Design review of a nanobody against an actinomycete STAS domain-containing protein

The starting design is a 123-residue nanobody that sits against a STAS domain-containing protein from Actinomycetes, with CDR2 running along a target strand and reaching across to a neighbouring helix. Every structure and every effect on binding described here is computed rather than measured.

Target sequence, possibly one domain of the protein: MGPSLSRGDVPRLCASLAAALDPDEPRPAYCDVVTVTDPDMVTVDALLRLHLTARRRGHRLRFRGAGPDLLSLLSLTGFLSVLALDGADGA

Starting design: QVQLVETGGGLVQAGGSLRLSCAASGSTSSLKWVGWFRQAPGKEREFVATIFWIVPITYYADSVKGRFTISRDNGKNMVYLQMHSLKPEDTAIYYCAATTGSSPENPNKYQYWGQGTQVTVSS

Here is the predicted structure of the unmutated complex.
């Protein structure tokens, strides 16, 4: 994730991702969030929208390297069970 | 246009580790995927790993999954391939490649290619 993600950026990121995924070749993919060290609700919204965008294209994102602040936000918002987290968290 | 320069190749013993770097320069804002392909003598180029340029979404070939990690530093326009548990069959010229298209694993859809860096894994 980039260090300065605004709410206005999220639709463009999702559109770019949708255009970059081939729906006829679905595969597991990883989204590395180790650089997300100061997450907010825009961050959570972005991860959810990226997840849904990939899923509509037949791809599944697994999120890697979530730090304690991000895990806490996902827990508080109830989205831990929605997002596929991979392996040991990078905490 | 985009220019790609690979570094970090070399000779390593089986079980060892190596990190490849790819420096991207030029008109990089339109890129979708930047990744690594490899070619052993007498064989076709084969997909290794690729990363989405805007958000670090990655794909790996089954043969390297769990052993190789691709990553990116947006601030430096650098893509890295961290290789662990290397095997003699990983011996190849490794190419950095970039595409604006939607087929991240298909070498024929990549428009920009580096010159390659040799990785040799001795048994």
């Amino acid at each position: 994730m980039g260090p300065s993600l605004s709410r206005g950026d999220v639709p463009r990121l999702c559109a770019s991702l949708a255009a970059a995924l081939d729906p006829d070749e679905p595969r597991p993919a990883y989204c590395d969030v180790v650089t997300v060290t100061d997450p907010d609700m825009v961050t959570v919204d972005a991860l959810l929208r990226l997840h849904l965008t990939a899923r509509r294209r037949g791809h599944r994102l697994r999120f890697r390297g979530a730090g304690p602040d991000l895990l806490s936000l996902l827990s508080l918002t109830g989205f831990l069970s929605v997002l596929a987290l991979d392996g040991a968290d990078g905490a | 246009q985009v220019q790609l320069v690979e570094t970090g190749g070399g000779l390593v013993q089986a079980g060892g580790s190596l990190r490849l770097s790819c420096a991207a320069s030029g008109s990089t804002s339109s890129l979708k995927w930047v990744g690594w392909f490899r070619q052993a003598p007498g064989k076709e180029r084969e997909f290794v790993a690729t990363i989405f340029w805007i958000v670090p979404i990655t794909y790996y070939a089954d043969s390297v999954k769990g052993r190789f990690t691709i990553s990116r530093d947006n601030g430096k326009n650098m893509v890295y391939l961290q290789m662990h548990s290397l095997k003699p069959e990983d011996t190849a010229i490794y190419y950095c490649a970039a595409t604006t298209g939607s087929s991240p694993e298909n070498p024929n859809k990549y428009q920009y290619w580096g010159q390659g860096t040799q990785v040799t894994v001795s048994s």

Numbering is sequential along each chain and follows no antibody scheme. In CDR2, binder P56 and T58 make backbone-to-backbone hydrogen bonds with target D32 and Y30, respectively. Between them, I57 lies against target L17, C31 and L61. Binder F52 covers target S16, L17 and A20 on the helix, while binder I54 and V55 meet target L13. Binder Y59 and framework Y60 continue along the target's R27 to Y30 stretch.

Binder K32 and W33 in CDR1 and S102 in CDR3 gather around target A20, and binder E105 forms a salt bridge with target R27. Each trial modifies the best design so far, called the incumbent, and is compared with it. Replacements always refer to the binder.

Trial 1 makes I57K, replacing the isoleucine that rests on target L17, C31 and L61. The prediction is that this variant will lose affinity. No reliable binding pose emerges, probably because a charged amine is poorly accommodated among those nonpolar side chains.

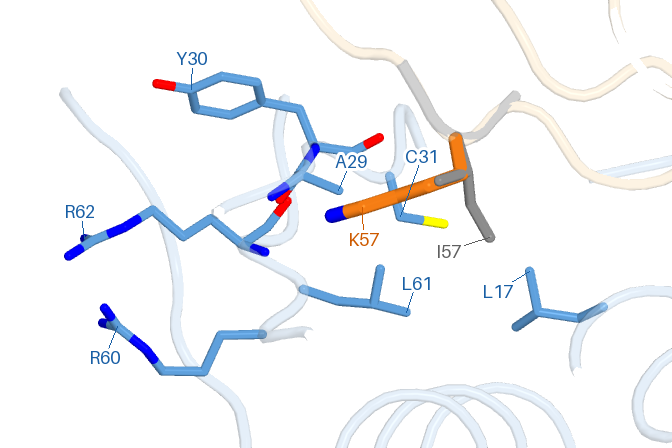
I57K overlaid on the incumbent's pose near target L17, C31 and L61, with the old side chain gray, the new one orange and target residues blue. These views use one predicted model apiece and draw its polar contacts as dashes; the text goes by what most predictions agree on, which may be fewer bonds.

Trial 2 makes V55R where the valine touches target L13. Modelled against the target, the variant shows a loss in affinity. Its position on the target becomes uncertain, which suggests that a long, charged arginine cannot stand in for a hydrophobic contact with leucine.

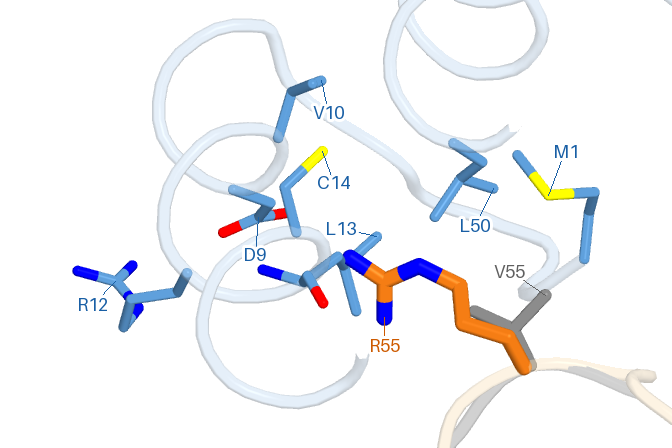
V55R overlaid on the incumbent's pose, near target R12, L13 and L50.

Trial 3 makes V55L at the same contact with target L13. Introducing it increases predicted affinity, and the variant becomes the incumbent. Leucine keeps that contact and also reaches target L50, although binder Y59 stops packing against target H59. The extra carbon plausibly lets the side chain cover more of this hydrophobic patch.

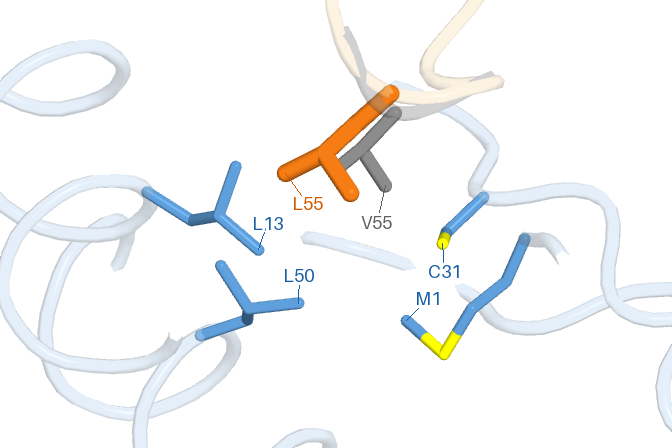
V55L with target M1, L13, C31 and L50.

Trial 4 makes T58V. The threonine pairs its backbone with that of target Y30 and adds a further hydrogen bond to the same backbone. The variant is expected to keep roughly the incumbent's affinity and is not carried forward. Valine preserves the pairing and exchanges the additional bond for packing on target Y30, while binder Y60 gains a hydrogen bond to target R64. The threonine hydroxyl appears dispensable.

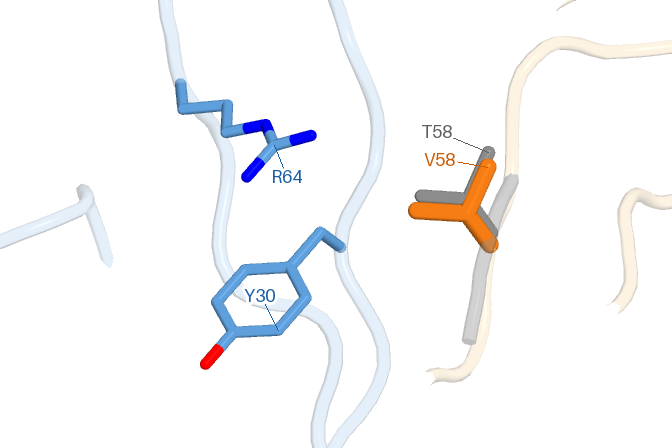
T58V with target Y30 and R64.

Trial 5 makes I57R, again removing the isoleucine from target L17, C31 and L61. The computed result is a large loss in affinity. The binder finds no dependable placement. As with lysine, the likely cost is pushing a charge into a hydrophobic site, where it would have to shed water with little in return.

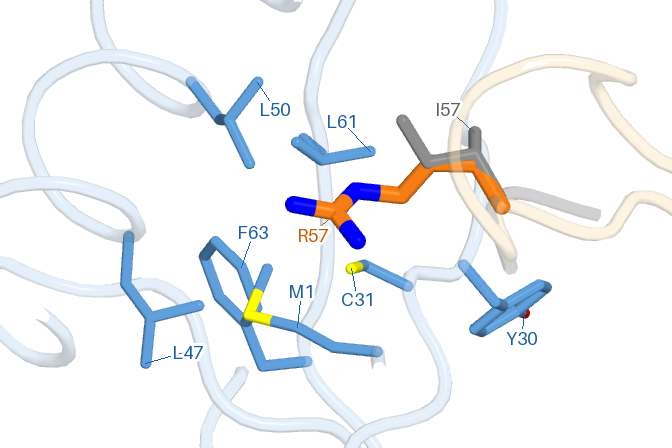
I57R overlaid on the incumbent's pose, near target C31, L47, L50 and L61.

Trial 6 combines P56N/I57M. The proline touches target M1 and D32 and bonds to the latter's backbone, while the isoleucine meets target L17, C31 and L61. Introducing the pair sharply decreases predicted affinity. There is no trustworthy pose to inspect. Exchanging a rigid ring and a branched side chain for flexible ones may loosen CDR2, but neither replacement can be blamed alone.

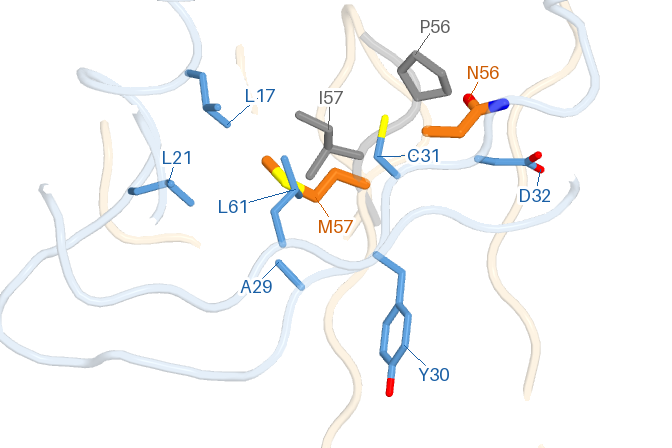
P56N/I57M with target L17, C31, D32 and L61.

Trial 7 makes Y59I. The tyrosine lies across target R27, P28 and A29 and hydrogen bonds to target H59. This variant is predicted to gain affinity, so Y59I joins V55L in the incumbent. Isoleucine retains only the contact with target A29, and the contacts do not explain the gain. One possibility is that a compact, beta-branched residue fits better alongside the target strand.

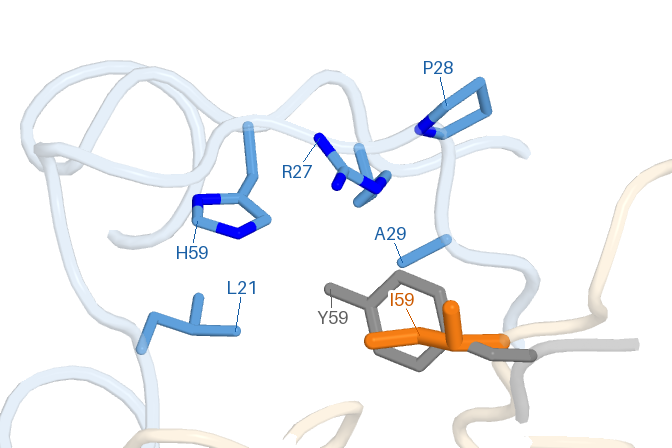
Y59I with target R27, P28, A29 and H59.

Trial 8 combines P56L/T58R, changing the residues that pair with the backbones of target D32 and Y30; the proline also touches target M1. For this variant, the prediction is a large loss in affinity. No well-defined complex results. Losing proline's restraint or adding arginine's bulk and charge could disturb the strand pairing, though their effects cannot be separated.

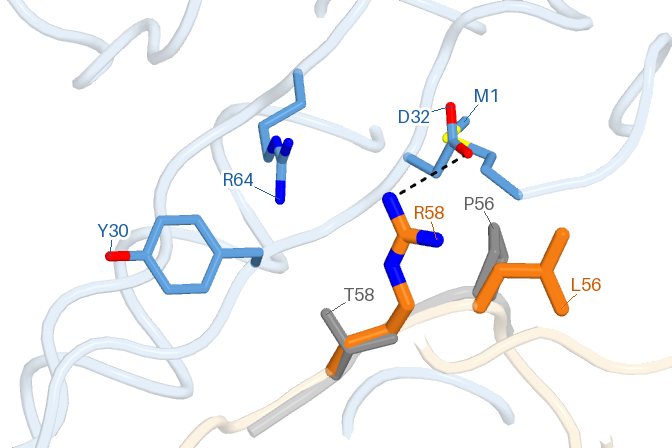
P56L/T58R with target M1, Y30, D32 and R64.

Trial 9 combines L55G/I59Y. The leucine spans target L13 and L50, and the isoleucine touches target A29. Introducing both decreases computed affinity. Glycine only grazes target L13, and tyrosine recovers its former contacts. Elsewhere, binder F52 picks up target L13 and binder P56 leaves target M1. Trial 7 already favors isoleucine over tyrosine, and stripping away the leucine side chain may add to the cost.

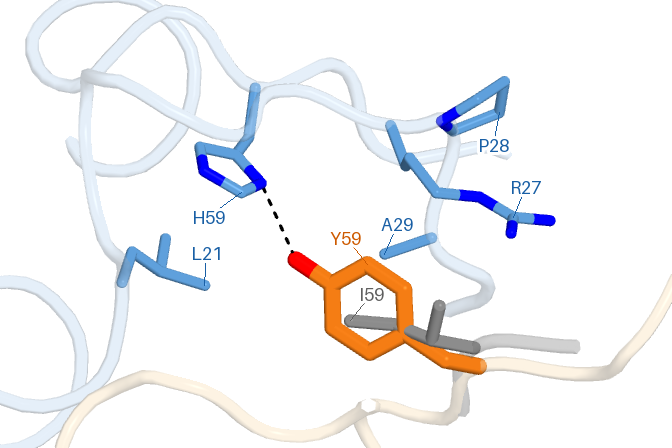
I59Y with target R27, P28, A29 and H59.

Trial 10 makes T58P at the residue hydrogen bonded to the backbone of target Y30. The variant is expected to lose a great deal of affinity. It cannot be placed on the target with any certainty. Proline lacks an amide hydrogen and restricts backbone geometry, so it probably breaks the pairing that valine preserves.

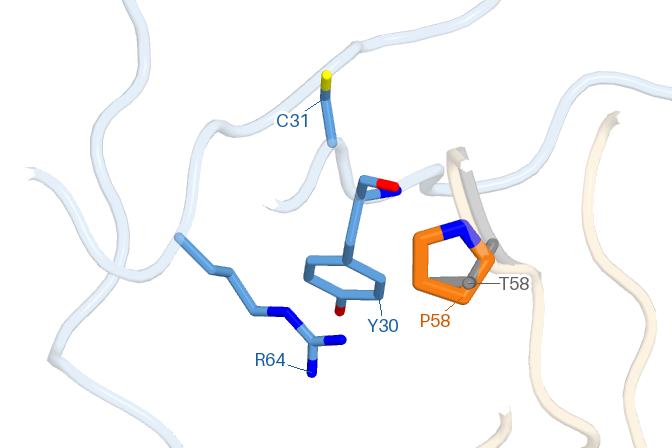
T58P overlaid on the incumbent's pose, near target Y30, C31 and R64.

Trial 11 combines K32N/T58G. The lysine rests on target S16 and A20, and the threonine bonds to target Y30. The modelled outcome is a gain in affinity, and both replacements enter the incumbent. Asparagine touches only target A20, glycine keeps the backbone pairing with target Y30, and binder S102 loses a contact with target L21. These thinner contacts offer no clear explanation, and the benefit could come from either replacement or both.

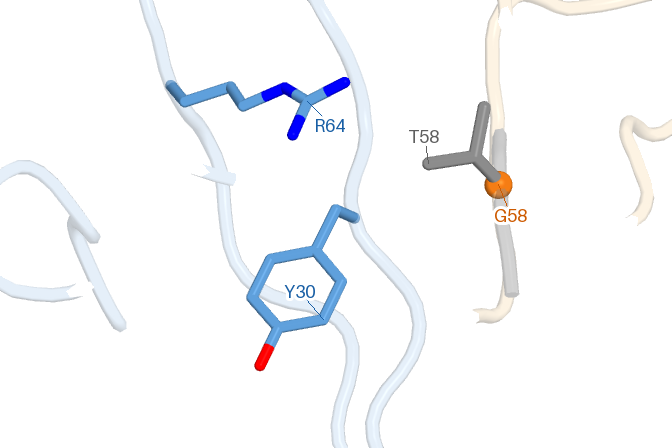
T58G with target Y30 and R64.

Trial 12 makes F52P, replacing the aromatic ring that covers target S16, L17 and A20. Introducing it greatly decreases predicted affinity. No convincing bound arrangement remains. Proline probably cannot cover the same stretch of helix, and it may also distort the start of CDR2.

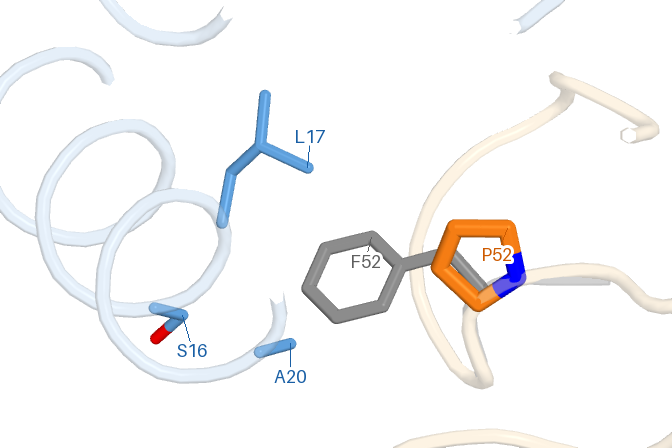
F52P overlaid on the incumbent's pose, near target S16, L17 and A20.

Trial 13 makes S102L in CDR3, where serine touches target A20 and shares a backbone hydrogen bond with target D22. The variant is predicted to lose affinity by a wide margin. Leucine lies against both target residues, but the hydrogen bond is gone. A bulky hydrophobic group may keep CDR3 from settling closely against this acidic loop residue.

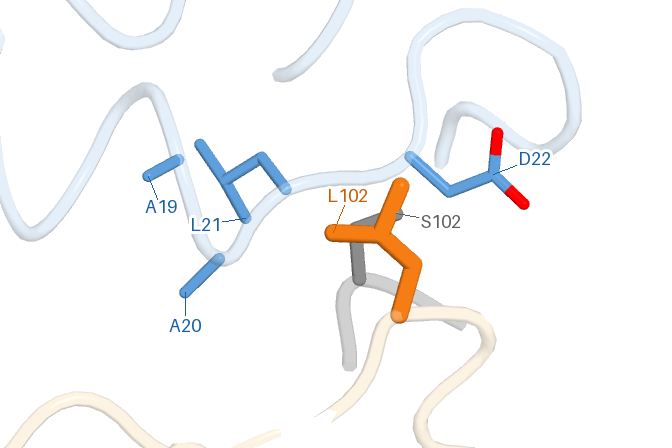
S102L with target A19, A20, L21 and D22.

Trial 14 makes P104V at a proline that only brushes target A20. Against the target, the computed result is a gain in affinity, and P104V is carried forward. Valine itself makes just a glancing contact with target E25. However, binder S103 now hydrogen bonds to that glutamate, and binder S102 trades its backbone bond to target D22 for packing on target L21 and D22. The benefit seems indirect, with the removal of proline letting its neighbours resettle.

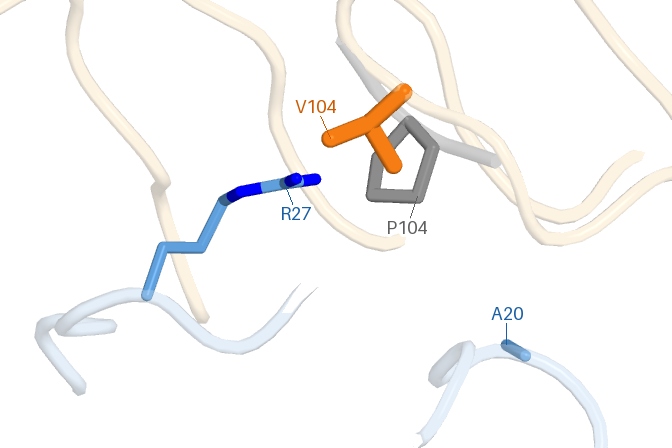
P104V with target A20 and R27.

Trial 15 combines G58D/S103A. The glycine pairs with target Y30, and the serine hydrogen bonds to target E25. Introducing the pair strongly decreases modelled affinity. Aspartate keeps the pairing and forms a salt bridge with target R64, while alanine makes no lasting contact. Binder Y60 loses its hold on target Y30 and R64, and binder I54 leaves target L13. The new salt bridge may displace more useful interactions, although the missing serine hydroxyl could matter as much.

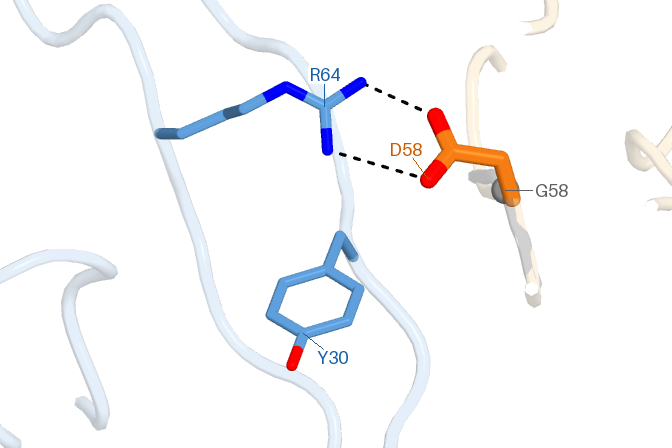
G58D with target Y30 and R64.

Trial 16 combines S102A/E105D. The serine sits against target A20, L21 and D22, and the glutamate both packs and forms a salt bridge with target R27. The variant is expected to lose affinity. Alanine keeps the serine's contacts. Aspartate retains the salt bridge but loses the packing and lies close to target E25. Repulsion between these acids is a plausible cause, though neither replacement is tested alone.

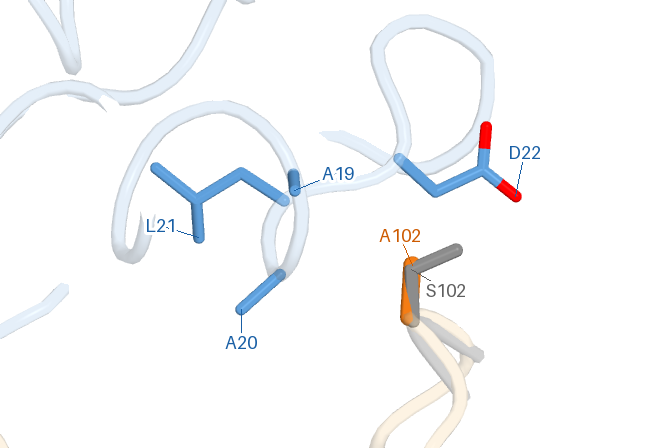
S102A with target A19, A20, L21 and D22.

Trial 17 makes G58S at the backbone pairing with target Y30. The prediction for this variant is essentially no change in affinity, so glycine stays. Serine keeps the pairing and adds a hydrogen bond to the same target backbone. As in trial 4, a hydroxyl here seems to contribute little.

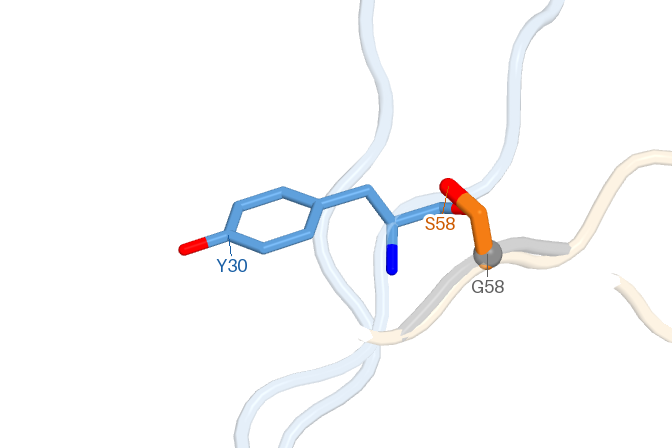
G58S with target Y30.

Trial 18 makes F52M where phenylalanine covers target S16, L17 and A20. Introducing it decreases predicted affinity. Methionine keeps the first two contacts but misses target A20. Binder N32 also leaves that alanine, and binder W33 loses both its hydrogen bond there and its contact with target L21. Binder N32, L55 and I57 gain contacts with target S16, M1 and L50, respectively, but these apparently do not compensate. The flat ring may help seat CDR1 on the helix.

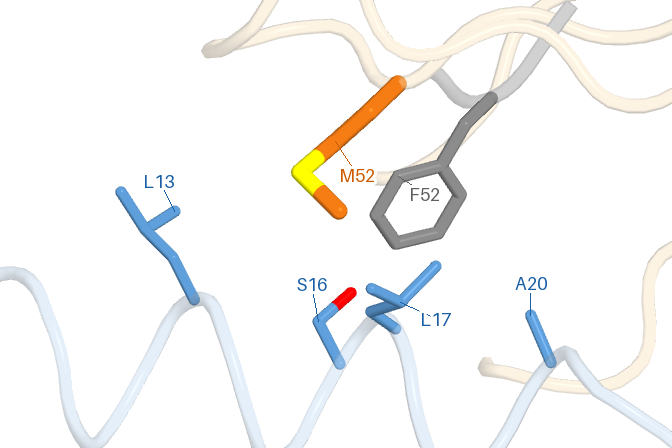
F52M with target L13, S16, L17 and A20.

The best design overall is the incumbent from trial 14, carrying K32N/V55L/T58G/Y59I/P104V. It is predicted to bind far better than the starting design, and its interface is modelled with confidence.

Final design: QVQLVETGGGLVQAGGSLRLSCAASGSTSSLNWVGWFRQAPGKEREFVATIFWILPIGIYADSVKGRFTISRDNGKNMVYLQMHSLKPEDTAIYYCAATTGSSVENPNKYQYWGQGTQVTVSS

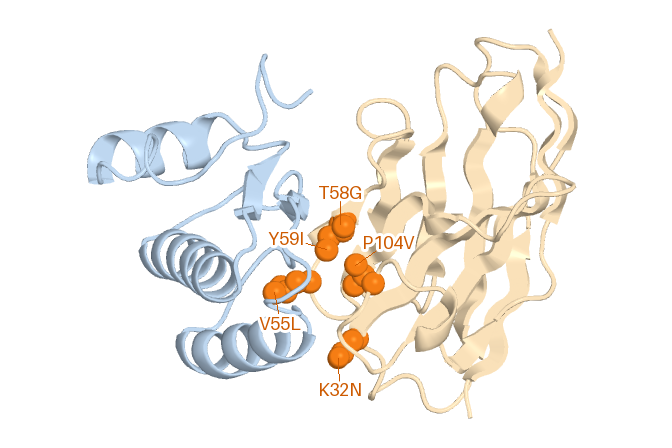
The final complex, with the target pale blue, the binder pale orange and side chains that differ from the start shown as orange spheres.

The predictions favor a binder that pairs its CDR2 backbone with target Y30 and D32 and sets hydrophobic side chains beside that pairing. On the binder, that means isoleucine at 57 for target L17, C31 and L61, leucine at 55 to span target L13 and L50, and isoleucine over tyrosine at 59. Binder position 58 accepts glycine, serine, threonine or valine, all of which preserve the pairing. Binder P56 is sensible to keep, although it is only ever replaced alongside another residue.

Around target A20, the favored design has aromatic F52 and W33, a small residue at 102, and N32, whose benefit cannot be separated from that of G58. In CDR3, the predictions prefer valine to proline at 104, with serine at 103 reaching target E25 and glutamate at 105 reaching target R27.

The predictions argue against positive charge at binder 55 or 57, proline at 52 or 58, methionine at 52 and leucine at 102. Charged residues at 58 and a shorter acid at 105 are also best avoided, though the evidence for those comes only from paired replacements.